The site on cystatin C, an inhibitor of cysteine proteases, posed a mixed chemical problem. Exposed nonpolar side chains lay among open backbone groups and charges of both signs, so a partner had to cover greasy surface without stranding the polar atoms beside it.

Target sequence: MASPLRSLMLLLAVLAVAWAGTSRPPPRLLGAPQEADASEEGVQRALDFAVSEYNKGSNDAYHSRAIQVVRARKQLVAGINYYLDVEMGRTTCTKSQTNLTNCPFHDQPHLMRKALCSFQIYSVPWKGTHTLTKSSCKNA

Starting minibinder, 64 residues: DLIKEYRLFKRRYRKNMREFRREIRRLRRKGKKRKARRVIRDKRETKRLYKREEKVFKILIALA

All structures and outcomes were computed rather than measured, with each change in binding reflecting how a model that predicts structures rated the variant's interface.

At the outset, the binder's first helix lay against target Leu76, Val77, Ala78, Pro125 and Trp126. Its second helix ran from the target's charged Glu41 and Arg45, across the strand bearing Lys74, to the loop around Leu30. A script chose the mutations, applying each step to the working design, the best binder up to that point.

## Step 1: Positions 8, 16 and 53

Mutating leucine 8 to alanine, asparagine 16 to proline and glutamate 53 to arginine made predicted affinity fall steeply, and the starting design stayed. The variant could not be placed reliably. Binder Leu8 had made no lasting contact, but Asn16 had hydrogen-bonded to the backbone of target Val77, and Glu53 to target Gln34. Proline lacks the amide side chain and disrupts helices, a plausible but unisolated cause.

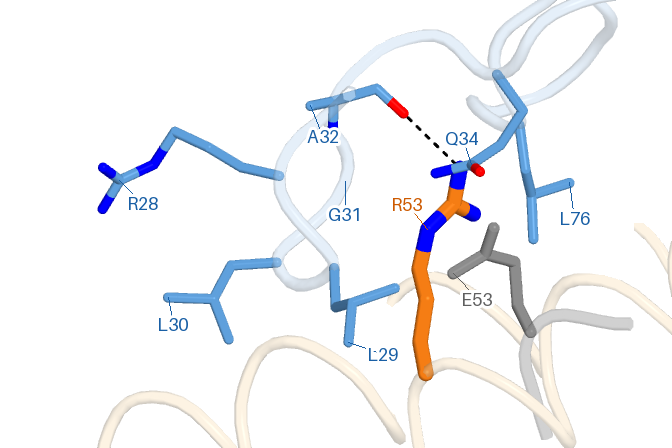
Glutamate 53 to arginine, with the old side chain gray, the new one orange, and target residues including Arg28, Gln34 and Leu76 blue. Here and below, any dashes link polar atoms that lie close in one sampled model; some don't hold up in repeat predictions, and the text doesn't count them.

## Step 2: Positions 49, 56 and 57

With leucine 49 to methionine, valine 56 to glutamate and phenylalanine 57 to tyrosine, predicted affinity rose, and all three entered the working design. Met49 kept leucine's contacts with target Gln34, Lys74, Gln75 and Leu76, reached Ile80, and added a backbone hydrogen bond with Gln34. Glu56 formed a salt bridge with target Arg28, which valine had only grazed, while Tyr57 stayed on target Leu30. Methionine's flexible reach and the new charge pair may both have helped, offsetting losses such as binder Tyr13's contact with target Leu76.

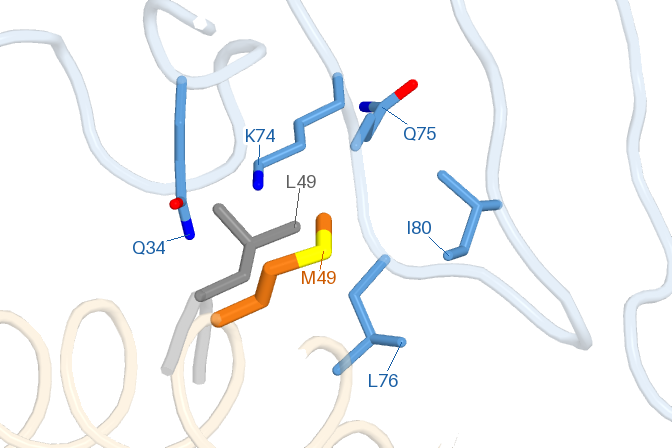
Leucine 49 to methionine, among target Gln34, Lys74, Gln75, Leu76 and Ile80.

## Step 3: Position 53

Glutamate 53 to arginine, alone, was inferior by the score and was dropped. In the working design, glutamate paired with target Arg28. Arginine instead lay against target Leu30, Gly31 and Leu76, bonding to the Leu76 backbone, while binder Asn16 shifted its hydrogen bond from target Val77 to Ala78. The new contacts apparently did not repay the lost salt bridge.

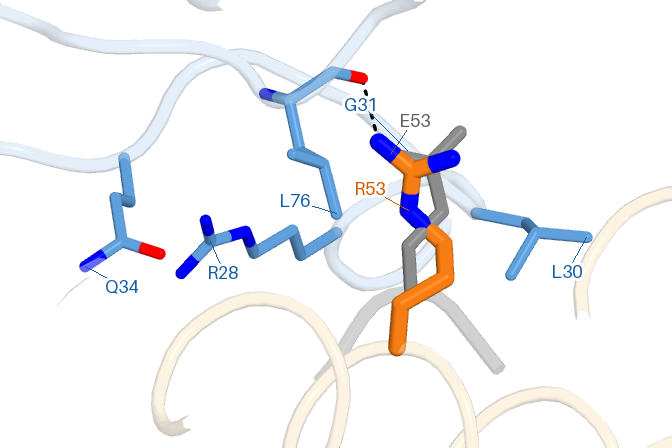
Glutamate 53 to arginine, near target Arg28, Leu30, Gly31 and Leu76.

## Step 4: Positions 49 and 52

Methionine 49 to arginine with arginine 52 to histidine gave a variant far less likely to bind, by the model, and neither was kept. No dependable arrangement emerged. Binder Arg52 had only brushed target Arg28 and Gln34, so suspicion fell more on position 49, where a positive charge would have approached target Lys74 and nonpolar Ile80.

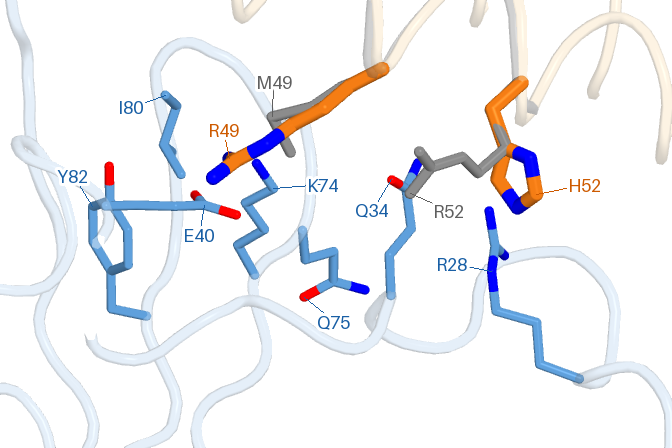
Methionine 49 to arginine and arginine 52 to histidine, overlaid on the earlier pose near target Gln34, Lys74 and Ile80.

## Step 5: Position 20

Predicted affinity decreased sharply on mutating phenylalanine 20 to tryptophan, so phenylalanine stayed. Its ring had rested on target Pro125 and Trp126, and the variant had no convincing placement. Both side chains are aromatic, which suggested that the larger indole was the wrong shape for this patch.

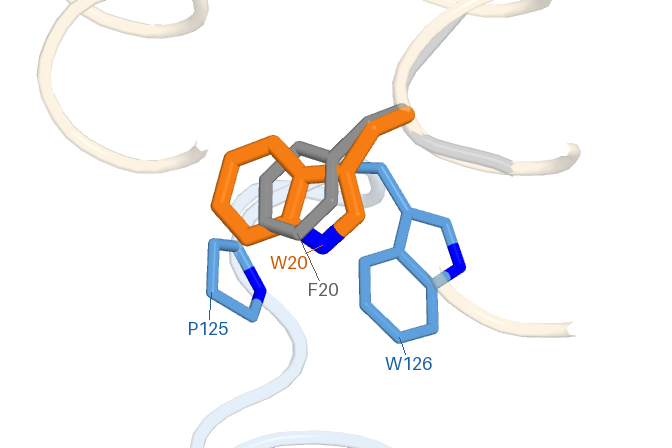
Phenylalanine 20 to tryptophan, overlaid on the earlier pose beside target Pro125 and Trp126.

## Step 6: Position 16

Asparagine 16 to alanine was far inferior by the score and was discarded. Alanine still touched target Trp126 but lost Ala78 and the hydrogen bond to the Val77 backbone. Binder Arg12 also let go of target Val77 and Ala78. The amide probably held this part of the helix in register with the loop, as a methyl group could not.

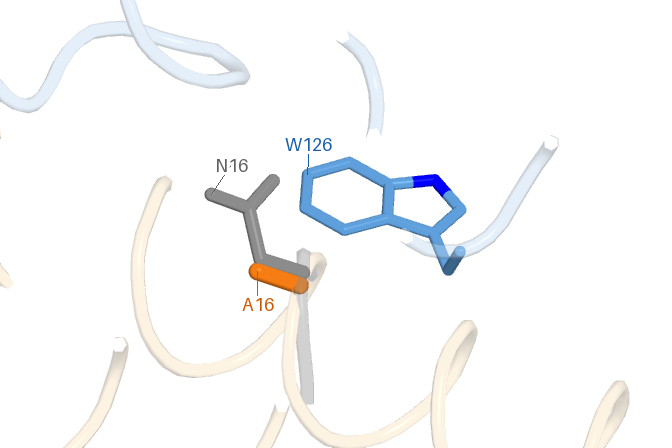
Asparagine 16 to alanine beside target Trp126, with the old binder overlaid on the new pose.

## Step 7: Position 57

When tyrosine 57 to phenylalanine restored the original ring, predicted affinity fell, and tyrosine was retained. Both rings lay on target Leu30, and binder Glu53 even regained a hydrogen bond to target Gln34. The comparison favored the hydroxyl group, but the contacts did not show why.

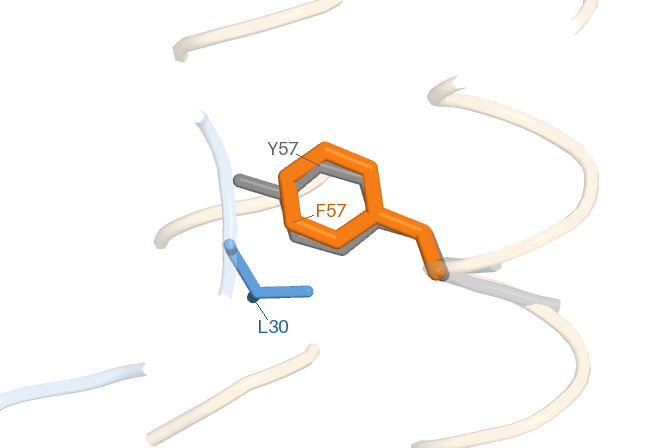
Tyrosine 57 to phenylalanine beside target Leu30, with the old binder overlaid on the new pose.

## Step 8: Position 56

Glutamate 56 to glutamine left the design less likely to bind, by the model, and was set aside. Glutamate had lain against target Arg28 in a salt bridge, whereas glutamine merely skimmed target Leu29 and Leu30. Since the two are similar in size, the missing charge was the likely cause.

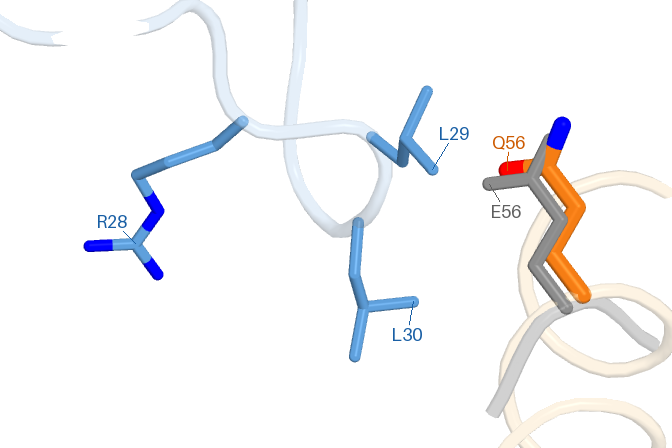
Glutamate 56 to glutamine, with target Arg28, Leu29 and Leu30.

## Step 9: Position 38

After arginine 38 to valine, predicted affinity decreased greatly, and the working design stood. The binder's arginine had leaned on target Arg45 despite their like charges, while valine made no persistent contact. Lost packing may have outweighed any relief from repulsion, and valine's branching near the backbone also suits helices poorly.

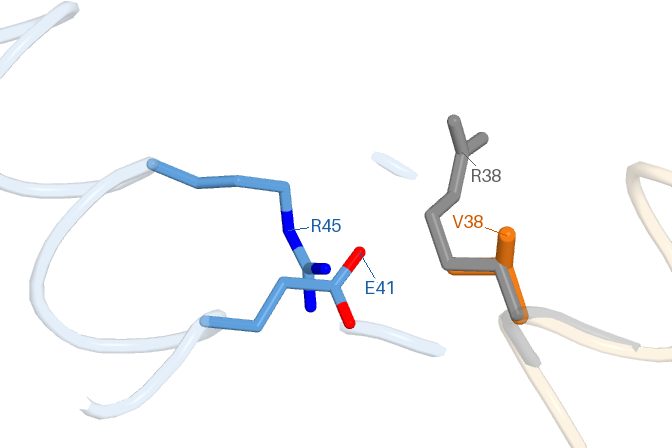
Arginine 38 to valine, with target Glu41 and Arg45.

## Step 10: Positions 12, 45 and 57

The combination of arginine 12 to glutamate, glutamate 45 to aspartate and tyrosine 57 to isoleucine was far inferior by the score and was rejected. Binder Arg12 had covered target Val77 and Ala78, Glu45 had paired with target Lys74, and Tyr57 had met target Leu30. Shorter side chains might have missed these partners, but the variant's position was too uncertain to tell.

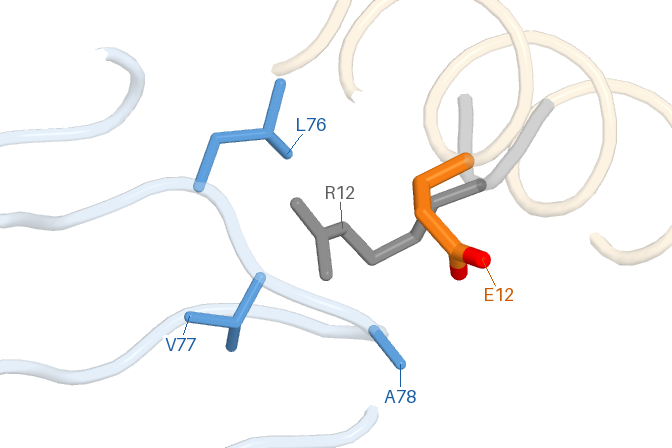
Arginine 12 to glutamate, near target Leu76, Val77 and Ala78.

## Step 11: Positions 22 and 60

The combination of arginine 22 to lysine and leucine 60 to glutamine was superior by the score and became the working design. Neither residue at position 22 steadily engaged the target, and glutamine touched target Leu30 as leucine had. Binder Glu56 actually lost its salt bridge to target Arg28, so that pair was not indispensable. The contacts left the gain unexplained.

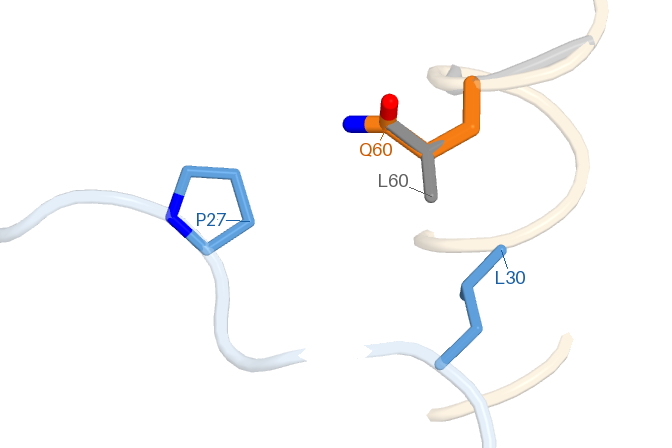
Leucine 60 to glutamine near target Pro27 and Leu30, with the old binder overlaid on the new pose.

## Step 12: Positions 16, 50 and 53

With asparagine 16 to alanine, tyrosine 50 to phenylalanine and glutamate 53 to tyrosine, predicted affinity decreased, and none was adopted. Ala16 again lacked the bond to target Val77, while Phe50 preserved contact with target Leu76. Tyr53 settled on target Leu30 and Gly31, giving up a salt bridge to Arg28 and a hydrogen bond to the Gly31 backbone. The lost polar links probably mattered, though their shares were unresolved.

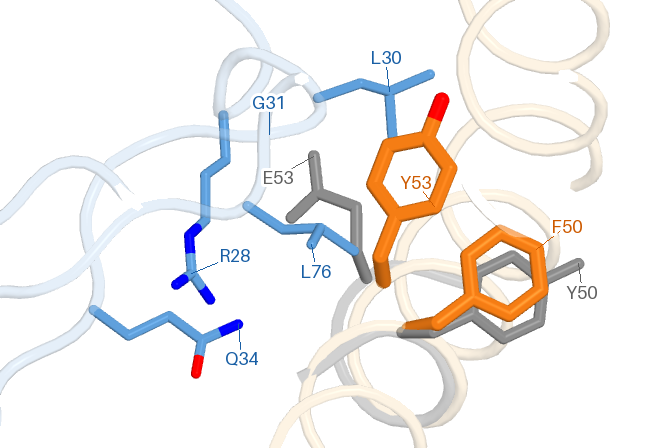
Glutamate 53 to tyrosine and tyrosine 50 to phenylalanine, with target Arg28, Leu30, Gly31 and Leu76.

## Step 13: Positions 16 and 49

Asparagine 16 to tyrosine and methionine 49 to serine made the design much less likely to bind, by the model, and were dropped. Tyr16 bonded to the target backbone at Val77 and Gly79. Ser49 bonded to target Lys74 but surrendered methionine's broad packing, and binder Glu45 lost its salt bridge to that lysine. Added hydrogen bonds seemingly could not replace coverage of the strands.

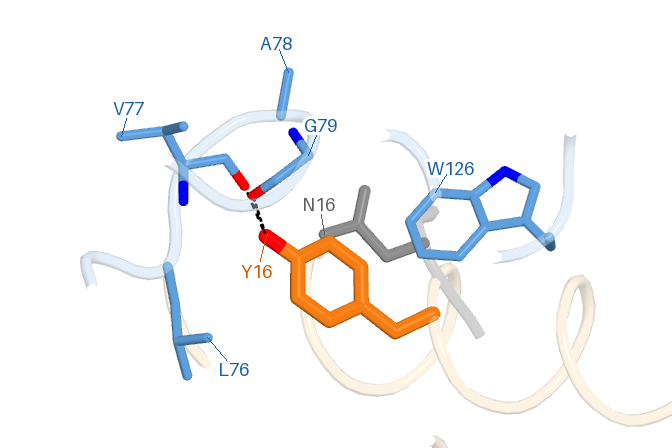
Asparagine 16 to tyrosine, against target Leu76 through Gly79 and Trp126.

## Step 14: Positions 19 and 63

On mutating glutamate 19 to arginine and leucine 63 to arginine, predicted affinity fell a long way, leaving the working design unchanged. Arg19 still touched target Trp126, but position 63 exchanged contact with target Leu15 for proximity to target Arg24. Binder Asn16 also switched its bond from target Val77 to Ala78, and binder Tyr50 left target Leu76. Repulsion and a shifted fit may each have contributed.

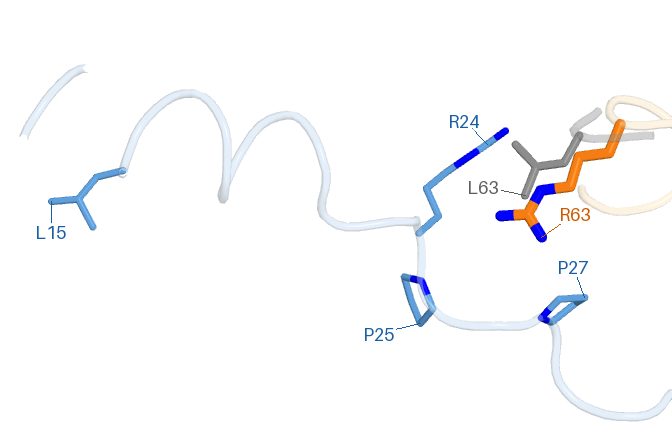
Leucine 63 to arginine, with target Leu15, Arg24, Pro25 and Pro27.

## Step 15: Positions 16, 38 and 56

Together, asparagine 16 to histidine, arginine 38 to alanine and glutamate 56 to aspartate proved far inferior by the score and went no further. His16 bonded to the target backbone at Val77 and Ala78, and position 56 remained marginal. Ala38 lost target Arg45, as valine had, which offered a plausible explanation without clearing the other mutations.

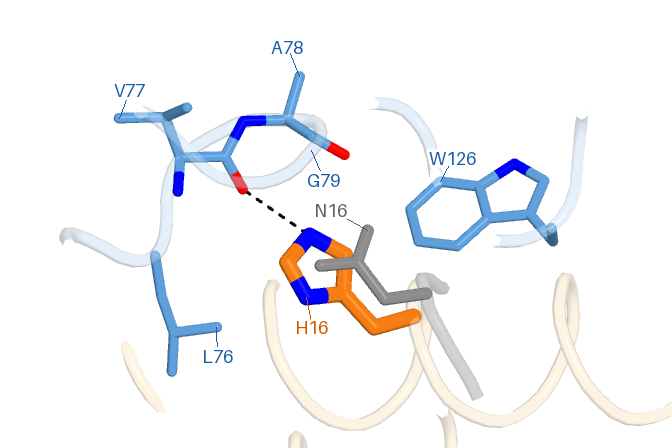
Asparagine 16 to histidine, beside target Val77, Ala78 and Trp126.

## Step 16: Position 39

Valine 39 to leucine increased predicted affinity and joined the working design. Valine had scarcely reached target Pro125, whereas leucine rested on both Pro125 and Trp126. One more carbon apparently closed a gap at this nonpolar patch, and leucine's greater preference for helices may also have helped.

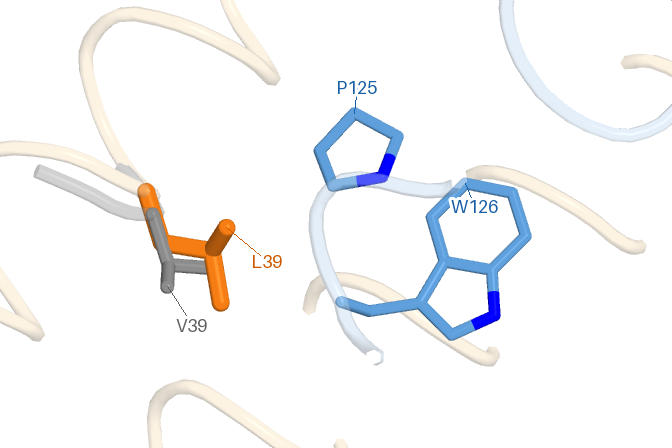
Valine 39 to leucine, beside target Pro125 and Trp126.

## Step 17: Positions 20, 39 and 52

Phenylalanine 20 to isoleucine, leucine 39 to valine and arginine 52 to tryptophan produced a variant far less likely to bind, by the model, and it was discarded. No trustworthy complex was predicted. The first two mutations shrank side chains that had covered target Pro125 and Trp126, presumably weakening that contact, while the third put a bulky ring where arginine had met target Gln34.

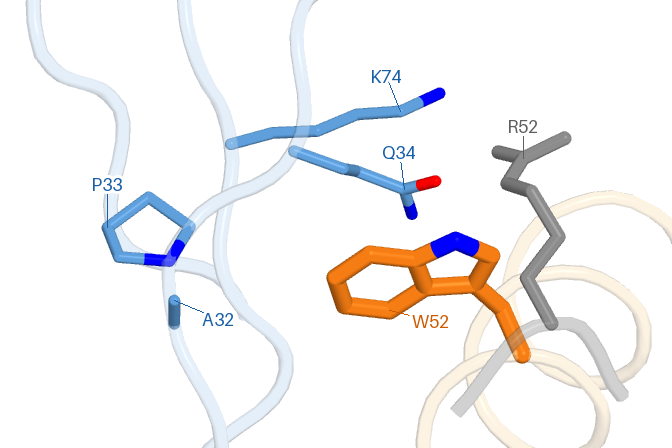
Arginine 52 to tryptophan, near target Ala32, Pro33, Gln34 and Lys74.

## Step 18: Positions 9 and 20

With phenylalanine 9 to valine and phenylalanine 20 to leucine, predicted affinity fell sharply, so both rings stayed. Phe9 had contacted target Leu76, and Phe20 target Pro125 and Trp126. The variant found no secure orientation, suggesting that nonpolar character alone was insufficient at one or both positions.

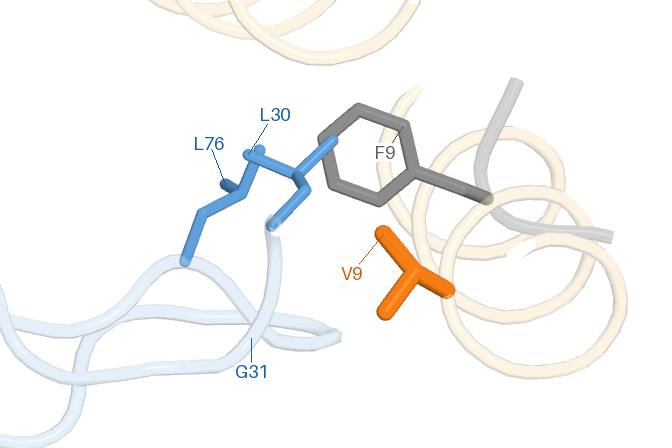
Phenylalanine 9 to valine, with target Leu30, Gly31 and Leu76.

## Step 19: Positions 16, 49 and 53

Asparagine 16 to tyrosine, methionine 49 to serine and glutamate 53 to asparagine were jointly far inferior by the score and were not kept. Tyr16 bonded along the target backbone from Val77 to Gly79, and Ser49 and Asn53 both bonded to target Gln34. Yet position 49 lost target Lys74, Gln75 and Ile80, and position 53 its bond to target Gly31. Again, polar gains seemed a poor exchange for packing.

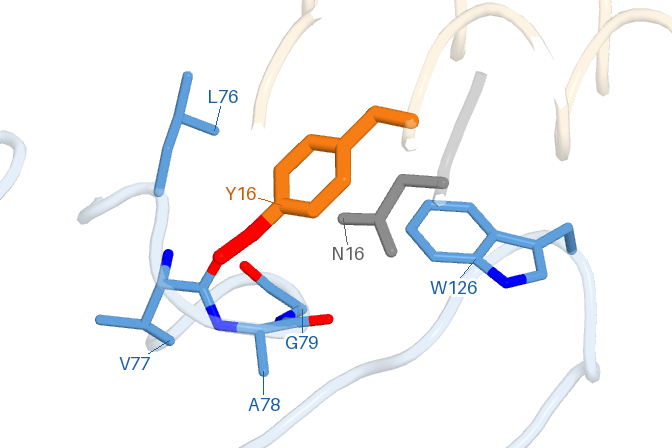
Asparagine 16 to tyrosine, with target Leu76 through Gly79 and Trp126.

## What the site favored

The best design came from step 16 and was far superior to the start by the score, with a confidently predicted interface. It carried Lys22, Leu39, Met49, Glu56, Tyr57 and Gln60.

Final sequence: DLIKEYRLFKRRYRKNMREFRKEIRRLRRKGKKRKARRLIRDKRETKRMYKREEKEYKIQIALA

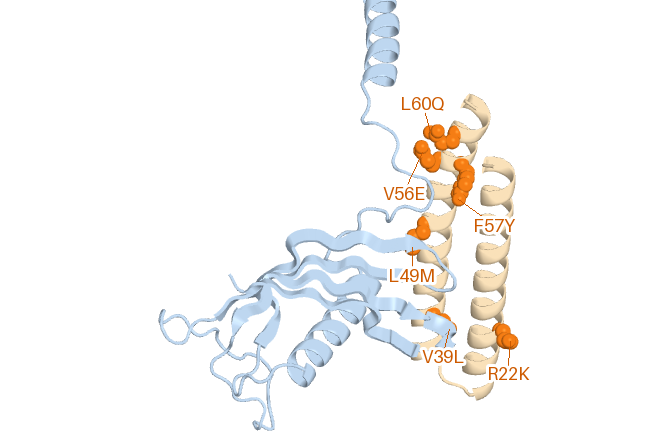
The final complex, with the target pale blue, the binder pale orange, and side chains that differ from the start as orange spheres.

The predictions favored closely fitted nonpolar cover: binder Phe20 and Leu39 on target Pro125 and Trp126, and a long, uncharged Met49 across target Lys74 to Leu76 and Ile80. Binder Phe9 and Tyr50 also met target Leu76, and tyrosine was preferred to phenylalanine at position 57, against target Leu30.

Among polar groups, they favored the compact amide of binder Asn16 at the target's Val77 backbone, a long Arg38 against target Arg45, and glutamates at 53 and 56 near the target loop bearing Arg28, although neither ended in a salt bridge. Binder Arg41, Asp42 and Glu45 paired with target Glu41, Arg45 and Lys74 respectively, but were never tested singly.

The predictions disfavored tryptophan at binder position 20, alanine at 16, valine at 38 and arginine at 53. Less certainly, because these came in combinations, they disfavored smaller side chains at 9 and 20, serine or arginine at 49, and positive charge near target Arg24. Extra hydrogen bonds did not rescue variants that gave up packing on the strands.